A tyrosine on a helix marks this site on a bacterial IrrE N-terminal-like domain-containing protein, with an aspartate-rich loop and two lysines nearby. The binder is an antibody Fv. Every structure and outcome here comes from computation, with no affinity measured.

Target sequence: MDLSKIIQETEKLGLIILFSIPDSYEEKGRLVPIRNRFIIIVNIELDDDEKIQVILHERAHFKSLDTENILSHVPTYQHRIENEAEKDRIRDFMSLIAHDYPIDDDFNYIKFMEKACIPSRYESFVKETAQDFYLGNEENEK

Starting design, the first lead: VH: EVKLVESGGDLVKPGGSLKLSCAASGFTFSYKYMSWVRQTPDKRLEWVATINDDGDDTYYPDSVKGRFTISRDNAKNTLYLQIDSLKSEDTAIYFCARTSQLSFISYWGQGTSVTVSS VL: DIVMTQSPATLSVTPGDRVSLSCRASQTIGNNLHWYQQKSHESPRLLIKFISSLQSGIPSRFSGSGSGSDFTLSINSVEPEDVGVYYCQNEHNHRFTFGGGTKLEIK

Predicted complex (target, then binder):
Amino acid sequence: MDLSKIIQETEKLGLIILFSIPDSYEEKGRLVPIRNRFIIIVNIELDDDEKIQVILHERAHFKSLDTENILSHVPTYQHRIENEAEKDRIRDFMSLIAHDYPIDDDFNYIKFMEKACIPSRYESFVKETAQDFYLGNEENEK
Amino acid sequence: EVKLVESGGDLVKPGGSLKLSCAASGFTFSYKYMSWVRQTPDKRLEWVATINDDGDDTYYPDSVKGRFTISRDNAKNTLYLQIDSLKSEDTAIYFCARTSQLSFISYWGQGTSVTVSS
Amino acid sequence: DIVMTQSPATLSVTPGDRVSLSCRASQTIGNNLHWYQQKSHESPRLLIKFISSLQSGIPSRFSGSGSGSDFTLSINSVEPEDVGVYYCQNEHNHRFTFGGGTKLEIK
């Protein structure tokens, strides 16, 4: 998947993507509500692969839209929201890969995690997700 | 066709060393995790080593750790197993195995026989 | 440190019989359970992956079922060429564990 395709798909969802040099961002990007829209701010100095991962991560936050929930002011609940957004980002990226390039027994999920900048605490989730896509592909290729 | 051909099995004395080889063909060797699995005379199967696609991660059971070393040469499509400090319980048929990182063994070689006897 | 236990150790049957081979794990292992067949003087071959997914080229008389820690390989109508040893296998944290095998033989 290339960066220009991800940008196009994300903009079709009504999101605005802005590339910037963020001093106030601790990390690589964020989702910012402005008026009636959402903007994904992406660190312009990231390589294309990291930019894609930031866009997918922030796009997952948009899909969940838990920011207006009263529990969103509780640090533990906000941490839980980030954790679910990361899993959704991982699943979305793997779904895009599986659509065009079936996940087979050659799929190296550890190298995928490294390239996608996925923390090692998600290893079991990534492995199980890859297994699910693999089994789904086996059923469809009959 | 996927082919895995092991060699290097021999009769050796306890305390000796042996290096097994497995020639792989019919698939892109450099994409695959590879393993060694042995079958003891009582027909039990025992996993003894796994190596990832580029060779920078290796895995062993405690029973062979420190004595067995798995390695690969992707330019030669060859898998290796160095077995040091051989014991009588290492007597087995050693199979080269193509391993899915998703947890199963997709292909097995024909095996090479190692006998450790005084 | 997962232990895979297979039973029975030997199963003697008549062609056409329906048979079931048991595999039990020492803890829950989810769907990470695979079956292999080894015929006399041959290497093992993959039969079923992830409990019930039949490998390409394996006859449909073979099926797998189970969940958690208890799993079954079934042969609906045994044929003479099914003689051999059947092994279950799990992987956990990059460690592979095999059951002790079930020998299937014809009376």

Numbering is sequential along each chain. Binder residues are marked heavy-chain or light-chain; unmarked residues, such as that tyrosine, Tyr134, are the target's.

## Candidate 1

Problem: Light-chain Asn32, in CDR-L1, makes no lasting target contact. What does the replacement N32D do?

Solution: The predicted effect is neutral, and the lead stays. The aspartate forms a salt bridge with Lys127 and a hydrogen bond to Gln131, which perhaps only repay the cost of desolvating its charge.

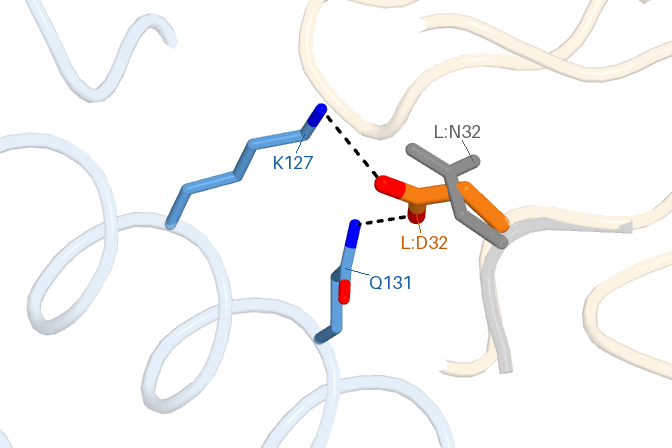
Light-chain N32D beside Lys127 and Gln131, with the old side chain gray, the new one orange and target residues blue. Each close-up shows one of several predicted models, with close polar atoms joined by dashes; some don't hold up in repeat predictions, and the text doesn't count them.

## Candidate 2

Problem: Heavy-chain Ser106, in CDR-H3, grazes Asp105. How does S106Y fare?

Solution: It is inferior by the score. No reliable pose emerges, but the ring may be too bulky here.

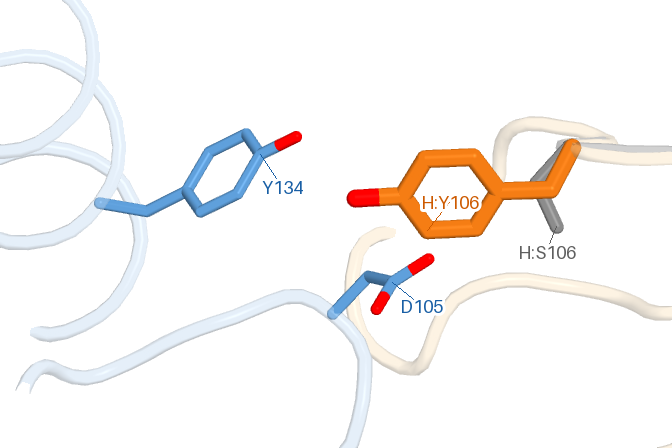
Heavy-chain S106Y on the earlier pose, with Asp105 and Tyr134.

## Candidate 3

Problem: Heavy-chain Lys32 pairs with Asp105 and Asp106, heavy-chain Gln101 lies along Asn108, Tyr109 and Ile110, and light-chain Phe50 covers Gln131, Tyr134 and Leu135. What follows from heavy-chain K32H, Q101M and S106Y with light-chain F50M?

Solution: A weaker binder is expected, and its placement is uncertain. S106Y, unfavorable alone, may contribute, but the replacements cannot be separated.

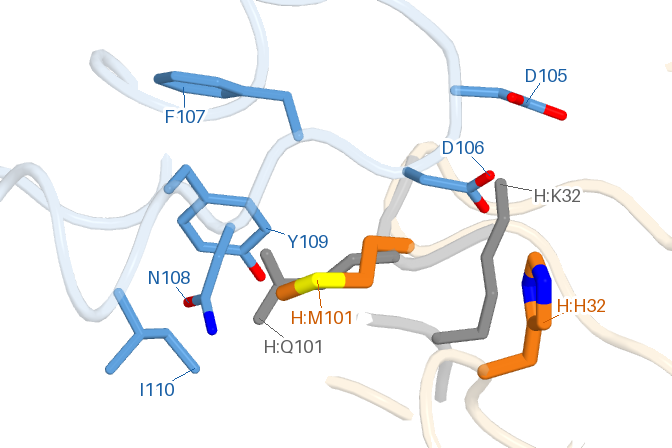
Heavy-chain Q101M and K32H with the target stretch from Asp105 to Ile110.

## Candidate 4

Problem: In CDR-H2, heavy-chain Asp53 hydrogen-bonds to Asn108, heavy-chain Asp54 pairs with Lys111, and heavy-chain Asp56 brushes that lysine. Heavy-chain Ser100 skims Asp105. What about D53A, D54I, D56L and S100G together?

Solution: The predicted loss is large, with no dependable pose. Removing three carboxylates near Lys111 plausibly sacrifices charge attraction, while glycine may loosen CDR-H3.

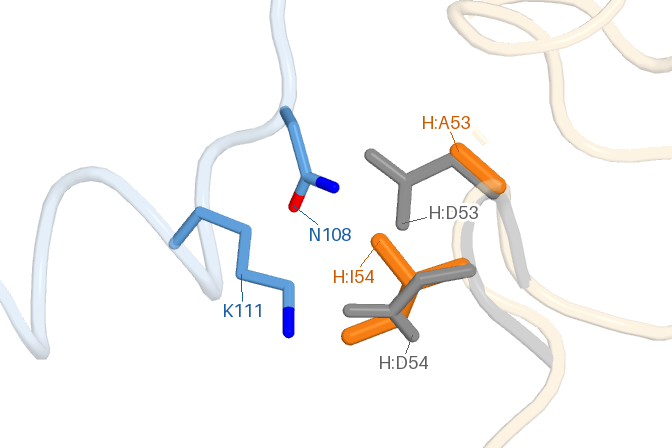
Heavy-chain D53A and D54I on the earlier pose, with Asn108 and Lys111.

## Candidate 5

Problem: Heavy-chain Lys32, in CDR-H1, forms salt bridges with Asp105 and Asp106. What happens with K32S?

Solution: The predicted effect is positive, and this becomes the current lead. Serine hydrogen-bonds to Asp106, heavy-chain Tyr31 settles against Asp106, and heavy-chain Arg98 moves its salt bridge there from Asp105. Heavy-chain Asp53 gains a bridge to Lys111, while heavy-chain Gln101 loses its hydrogen bond to Asn108. The smaller side chain probably lets its neighbors fit the acidic loop better.

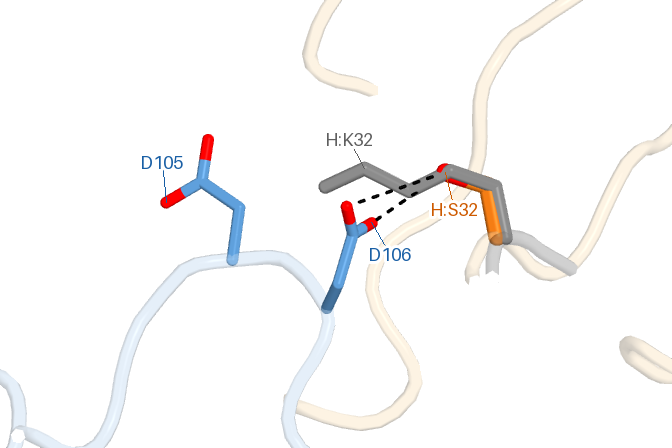
Heavy-chain K32S with Asp105 and Asp106.

## Candidate 6

Problem: Light-chain His94, in CDR-L3, hydrogen-bonds to Glu123. How does H94W compare?

Solution: It is far inferior by the score. The binding geometry is unresolved; the larger indole may not fit where histidine does.

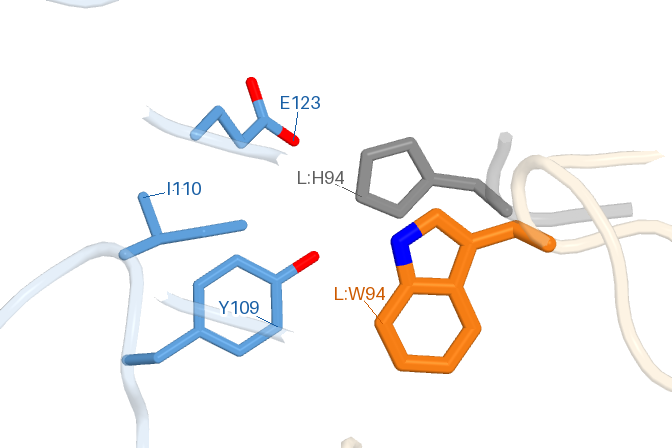
Light-chain H94W with Tyr109, Ile110 and Glu123.

## Candidate 7

Problem: Heavy-chain Asp53 contacts Asn108 and Lys111, while heavy-chain Leu102, heavy-chain Phe104 and light-chain Lys49 all touch Tyr134. What do heavy-chain D53T, L102F and F104L with light-chain K49R do?

Solution: They are expected to reduce affinity greatly, and yield no trustworthy pose. Reshaping the packing around Tyr134 while removing a charge may be responsible.

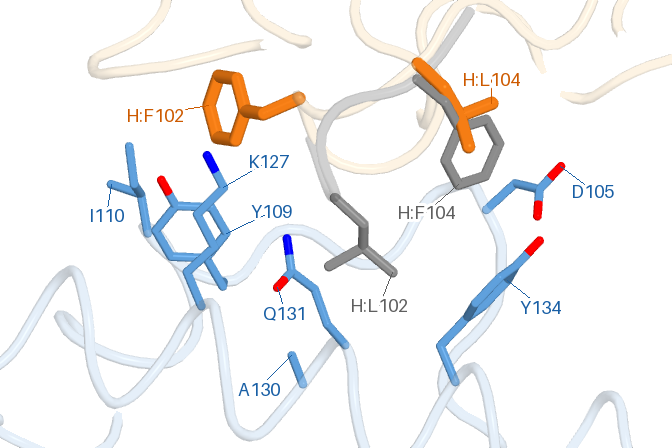
Heavy-chain L102F and F104L on the earlier pose, with Asp105, Ala130, Gln131 and Tyr134.

## Candidate 8

Problem: Heavy-chain Leu102, in CDR-H3, rests against Ala130, Gln131 and Tyr134. What is the effect of L102A?

Solution: The result is a predicted loss. The new contacts are uncertain, but a methyl group probably leaves this patch of helix underfilled.

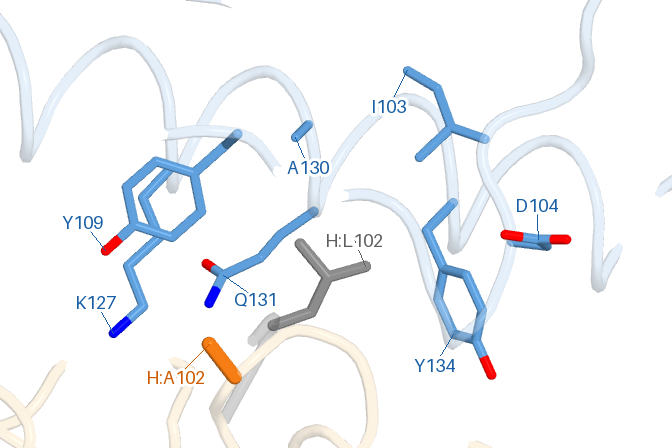
Heavy-chain L102A on the earlier pose, with Ala130, Gln131 and Tyr134.

## Candidate 9

Problem: Heavy-chain Asp53 contacts Asn108 and Lys111, and heavy-chain Ser100 hydrogen-bonds to the Asp105 backbone. Light-chain Asn32 grazes Lys127 and Gln131, and light-chain Phe50 covers the helix around Tyr134. How do heavy-chain D53V and S100G with light-chain N32Q and F50H fare?

Solution: The predicted effect is strongly negative, and no clear pose results. Lost polar contacts and a smaller, more polar ring against the helix could each contribute.

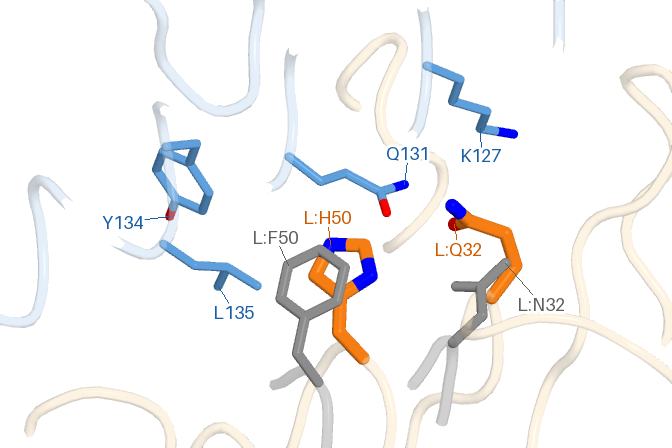
Light-chain F50H and N32Q with Lys127, Gln131, Tyr134 and Leu135.

## Candidate 10

Problem: Light-chain Lys49, a framework residue, lies against Tyr134, hydrogen-bonds to it and pairs with Glu138. What does K49Y do?

Solution: This is expected to be a much weaker binder. Its pose is uncertain, but tyrosine cannot keep the salt bridge and may crowd the helix.

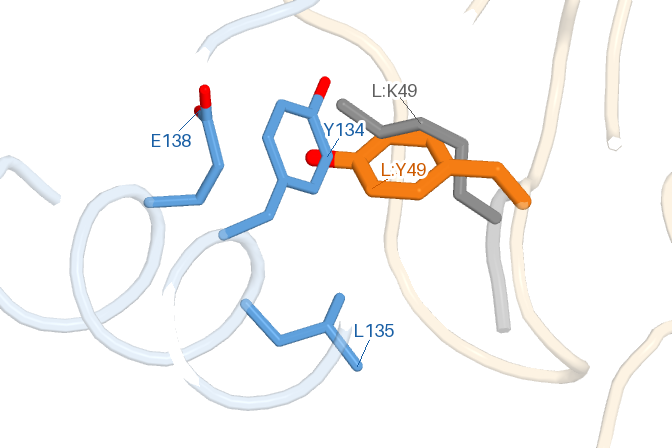
Light-chain K49Y with Tyr134, Leu135 and Glu138.

## Candidate 11

Problem: Heavy-chain Ser32 hydrogen-bonds to Asp106. What follows from S32D?

Solution: A large predicted loss follows. With no reliable structure to consult, repulsion between the new carboxylate and the acidic loop is the likeliest explanation.

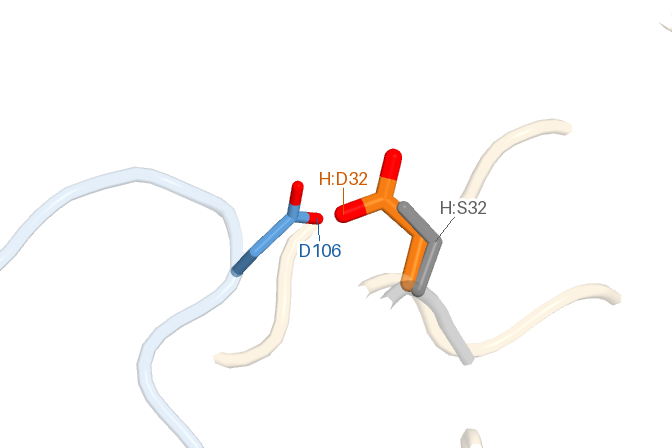
Heavy-chain S32D on the earlier pose, with Asp106.

## Candidate 12

Problem: Light-chain Asn31, in CDR-L1, only brushes Gln131 and Leu135. How does N31R compare?

Solution: It is expected to enhance affinity, and joins heavy-chain K32S in the current lead. Arginine forms a salt bridge with Asp132 and hydrogen-bonds to Gln131 and the Glu128 backbone. Its long, positive side chain apparently reaches partners that asparagine cannot.

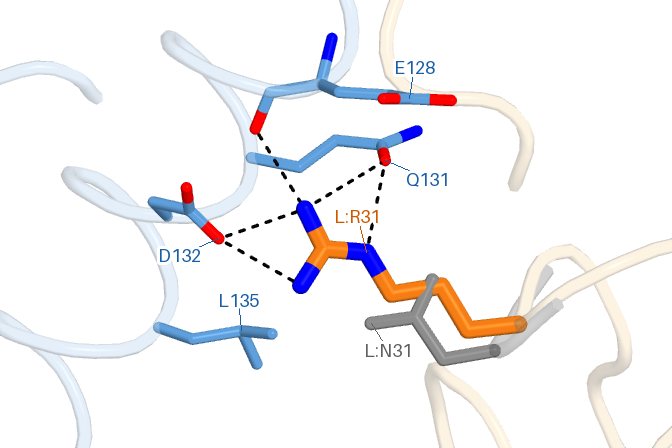
Light-chain N31R with Glu128, Gln131, Asp132 and Leu135.

## Candidate 13

Problem: Heavy-chain Leu102 still sits against Ala130, Gln131 and Tyr134, its backbone hydrogen-bonded to Gln131. What happens with L102D?

Solution: The candidate is far inferior by the score. Aspartate instead hydrogen-bonds to Tyr109 and pairs with Lys127, while heavy-chain Gln101 shifts from Tyr109 toward Asp104 and Asp105. The new polar contacts seemingly cannot make up for the lost hydrophobic packing, consistent with L102A.

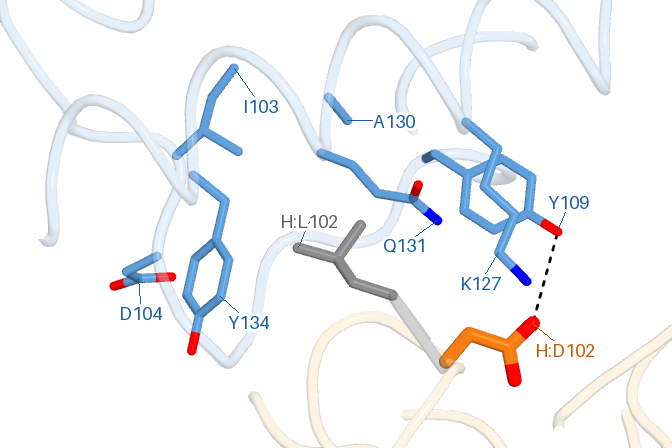
Heavy-chain L102D with Tyr109, Lys127, Ala130, Gln131 and Tyr134.

## Candidate 14

Problem: Heavy-chain Ser100 hydrogen-bonds to the Asp105 backbone, and heavy-chain Gln101 to that of Tyr109. Light-chain Gly30 has no stable contact, and light-chain Asn32 hydrogen-bonds to Gln131. What do heavy-chain S100A and Q101M with light-chain G30S and N32D do?

Solution: Together they bring a predicted gain, and all four enter the current lead. Heavy-chain Met101 nestles against Ile103, Ala130, Gln131 and Tyr134, with a main-chain hydrogen bond to Asp105. Heavy-chain Leu102 moves over to Tyr109 and Ile110, and heavy-chain Ala100 touches Asp105. Light-chain Asp32 adds a salt bridge with Lys127, while light-chain Ser30 finds no steady partner.

Covering both patches with hydrophobic side chains may explain the gain, but no single replacement can take the credit. N32D alone is neutral in Candidate 1, and Q101M also appears in the inferior Candidate 3.

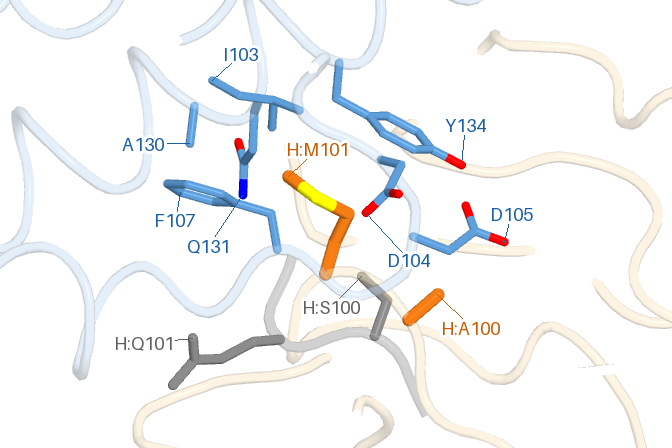
Heavy-chain Q101M and S100A with Ile103, Asp105, Ala130, Gln131 and Tyr134.

## Candidate 15

Problem: Heavy-chain Tyr31, in CDR-H1, leans on Asp106. What does Y31H do?

Solution: Predicted affinity is about unchanged, so the current lead stays. Histidine keeps the contact, suggesting that a smaller ring suffices.

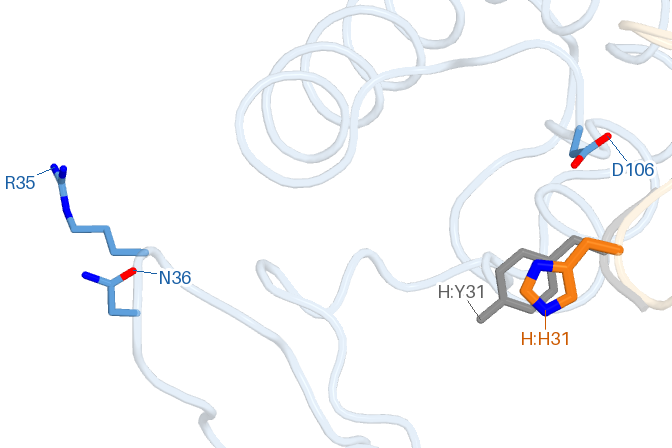
Heavy-chain Y31H with Arg35, Asn36 and Asp106.

## Candidate 16

Problem: Heavy-chain Y31F removes the hydroxyl from the same tyrosine beside Asp106. How does it fare?

Solution: It is about level by the score and is not carried forward. Phenylalanine also rests on Asp106, so the hydroxyl appears dispensable.

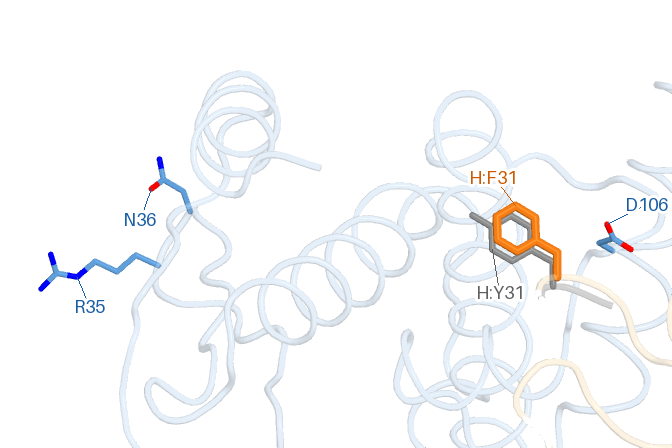
Heavy-chain Y31F with Arg35, Asn36 and Asp106.

## What the predictions favor

Candidate 14 is the best design, far superior to the start by the score. It carries heavy-chain K32S, S100A and Q101M, and light-chain G30S, N31R and N32D.

Final sequence: VH: EVKLVESGGDLVKPGGSLKLSCAASGFTFSYSYMSWVRQTPDKRLEWVATINDDGDDTYYPDSVKGRFTISRDNAKNTLYLQIDSLKSEDTAIYFCARTAMLSFISYWGQGTSVTVSS VL: DIVMTQSPATLSVTPGDRVSLSCRASQTISRDLHWYQQKSHESPRLLIKFISSLQSGIPSRFSGSGSGSDFTLSINSVEPEDVGVYYCQNEHNHRFTFGGGTKLEIK

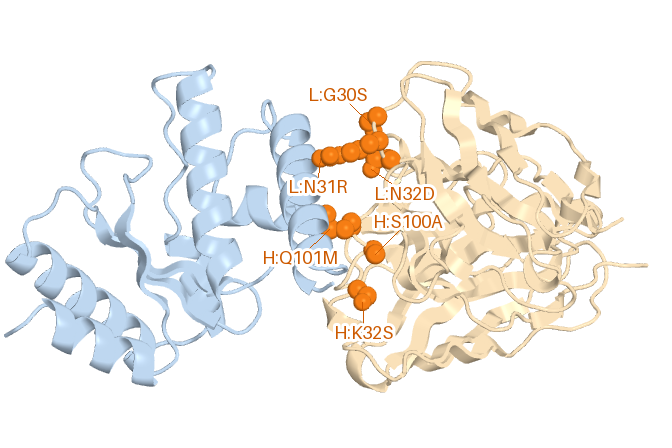
The final complex, with the target pale blue, the binder pale orange and side chains that differ from the start as orange spheres.

The predictions favor a hydrophobic center: heavy-chain Met101, heavy-chain Phe104 and light-chain Phe50 around Tyr134, with heavy-chain Leu102 on Tyr109 and Ile110. Around it they favor matched charges. Light-chain Arg31 meets Asp132, light-chain Lys49 meets Glu138, acids at heavy-chain positions 53 and 54 face Lys111, and acids at light-chain positions 32 and 91 face Lys127.

Beside Asp106, which pairs with heavy-chain Arg98, they prefer a small, neutral hydrogen-bonding residue at heavy-chain position 32, and accept any of the three rings tried at heavy-chain position 31. They disfavor aspartate at heavy-chain positions 32 and 102, shortening heavy-chain Leu102, and large aromatics at heavy-chain position 106 or light-chain positions 49 and 94. A new salt bridge does not guarantee a predicted gain, especially when it costs hydrophobic packing.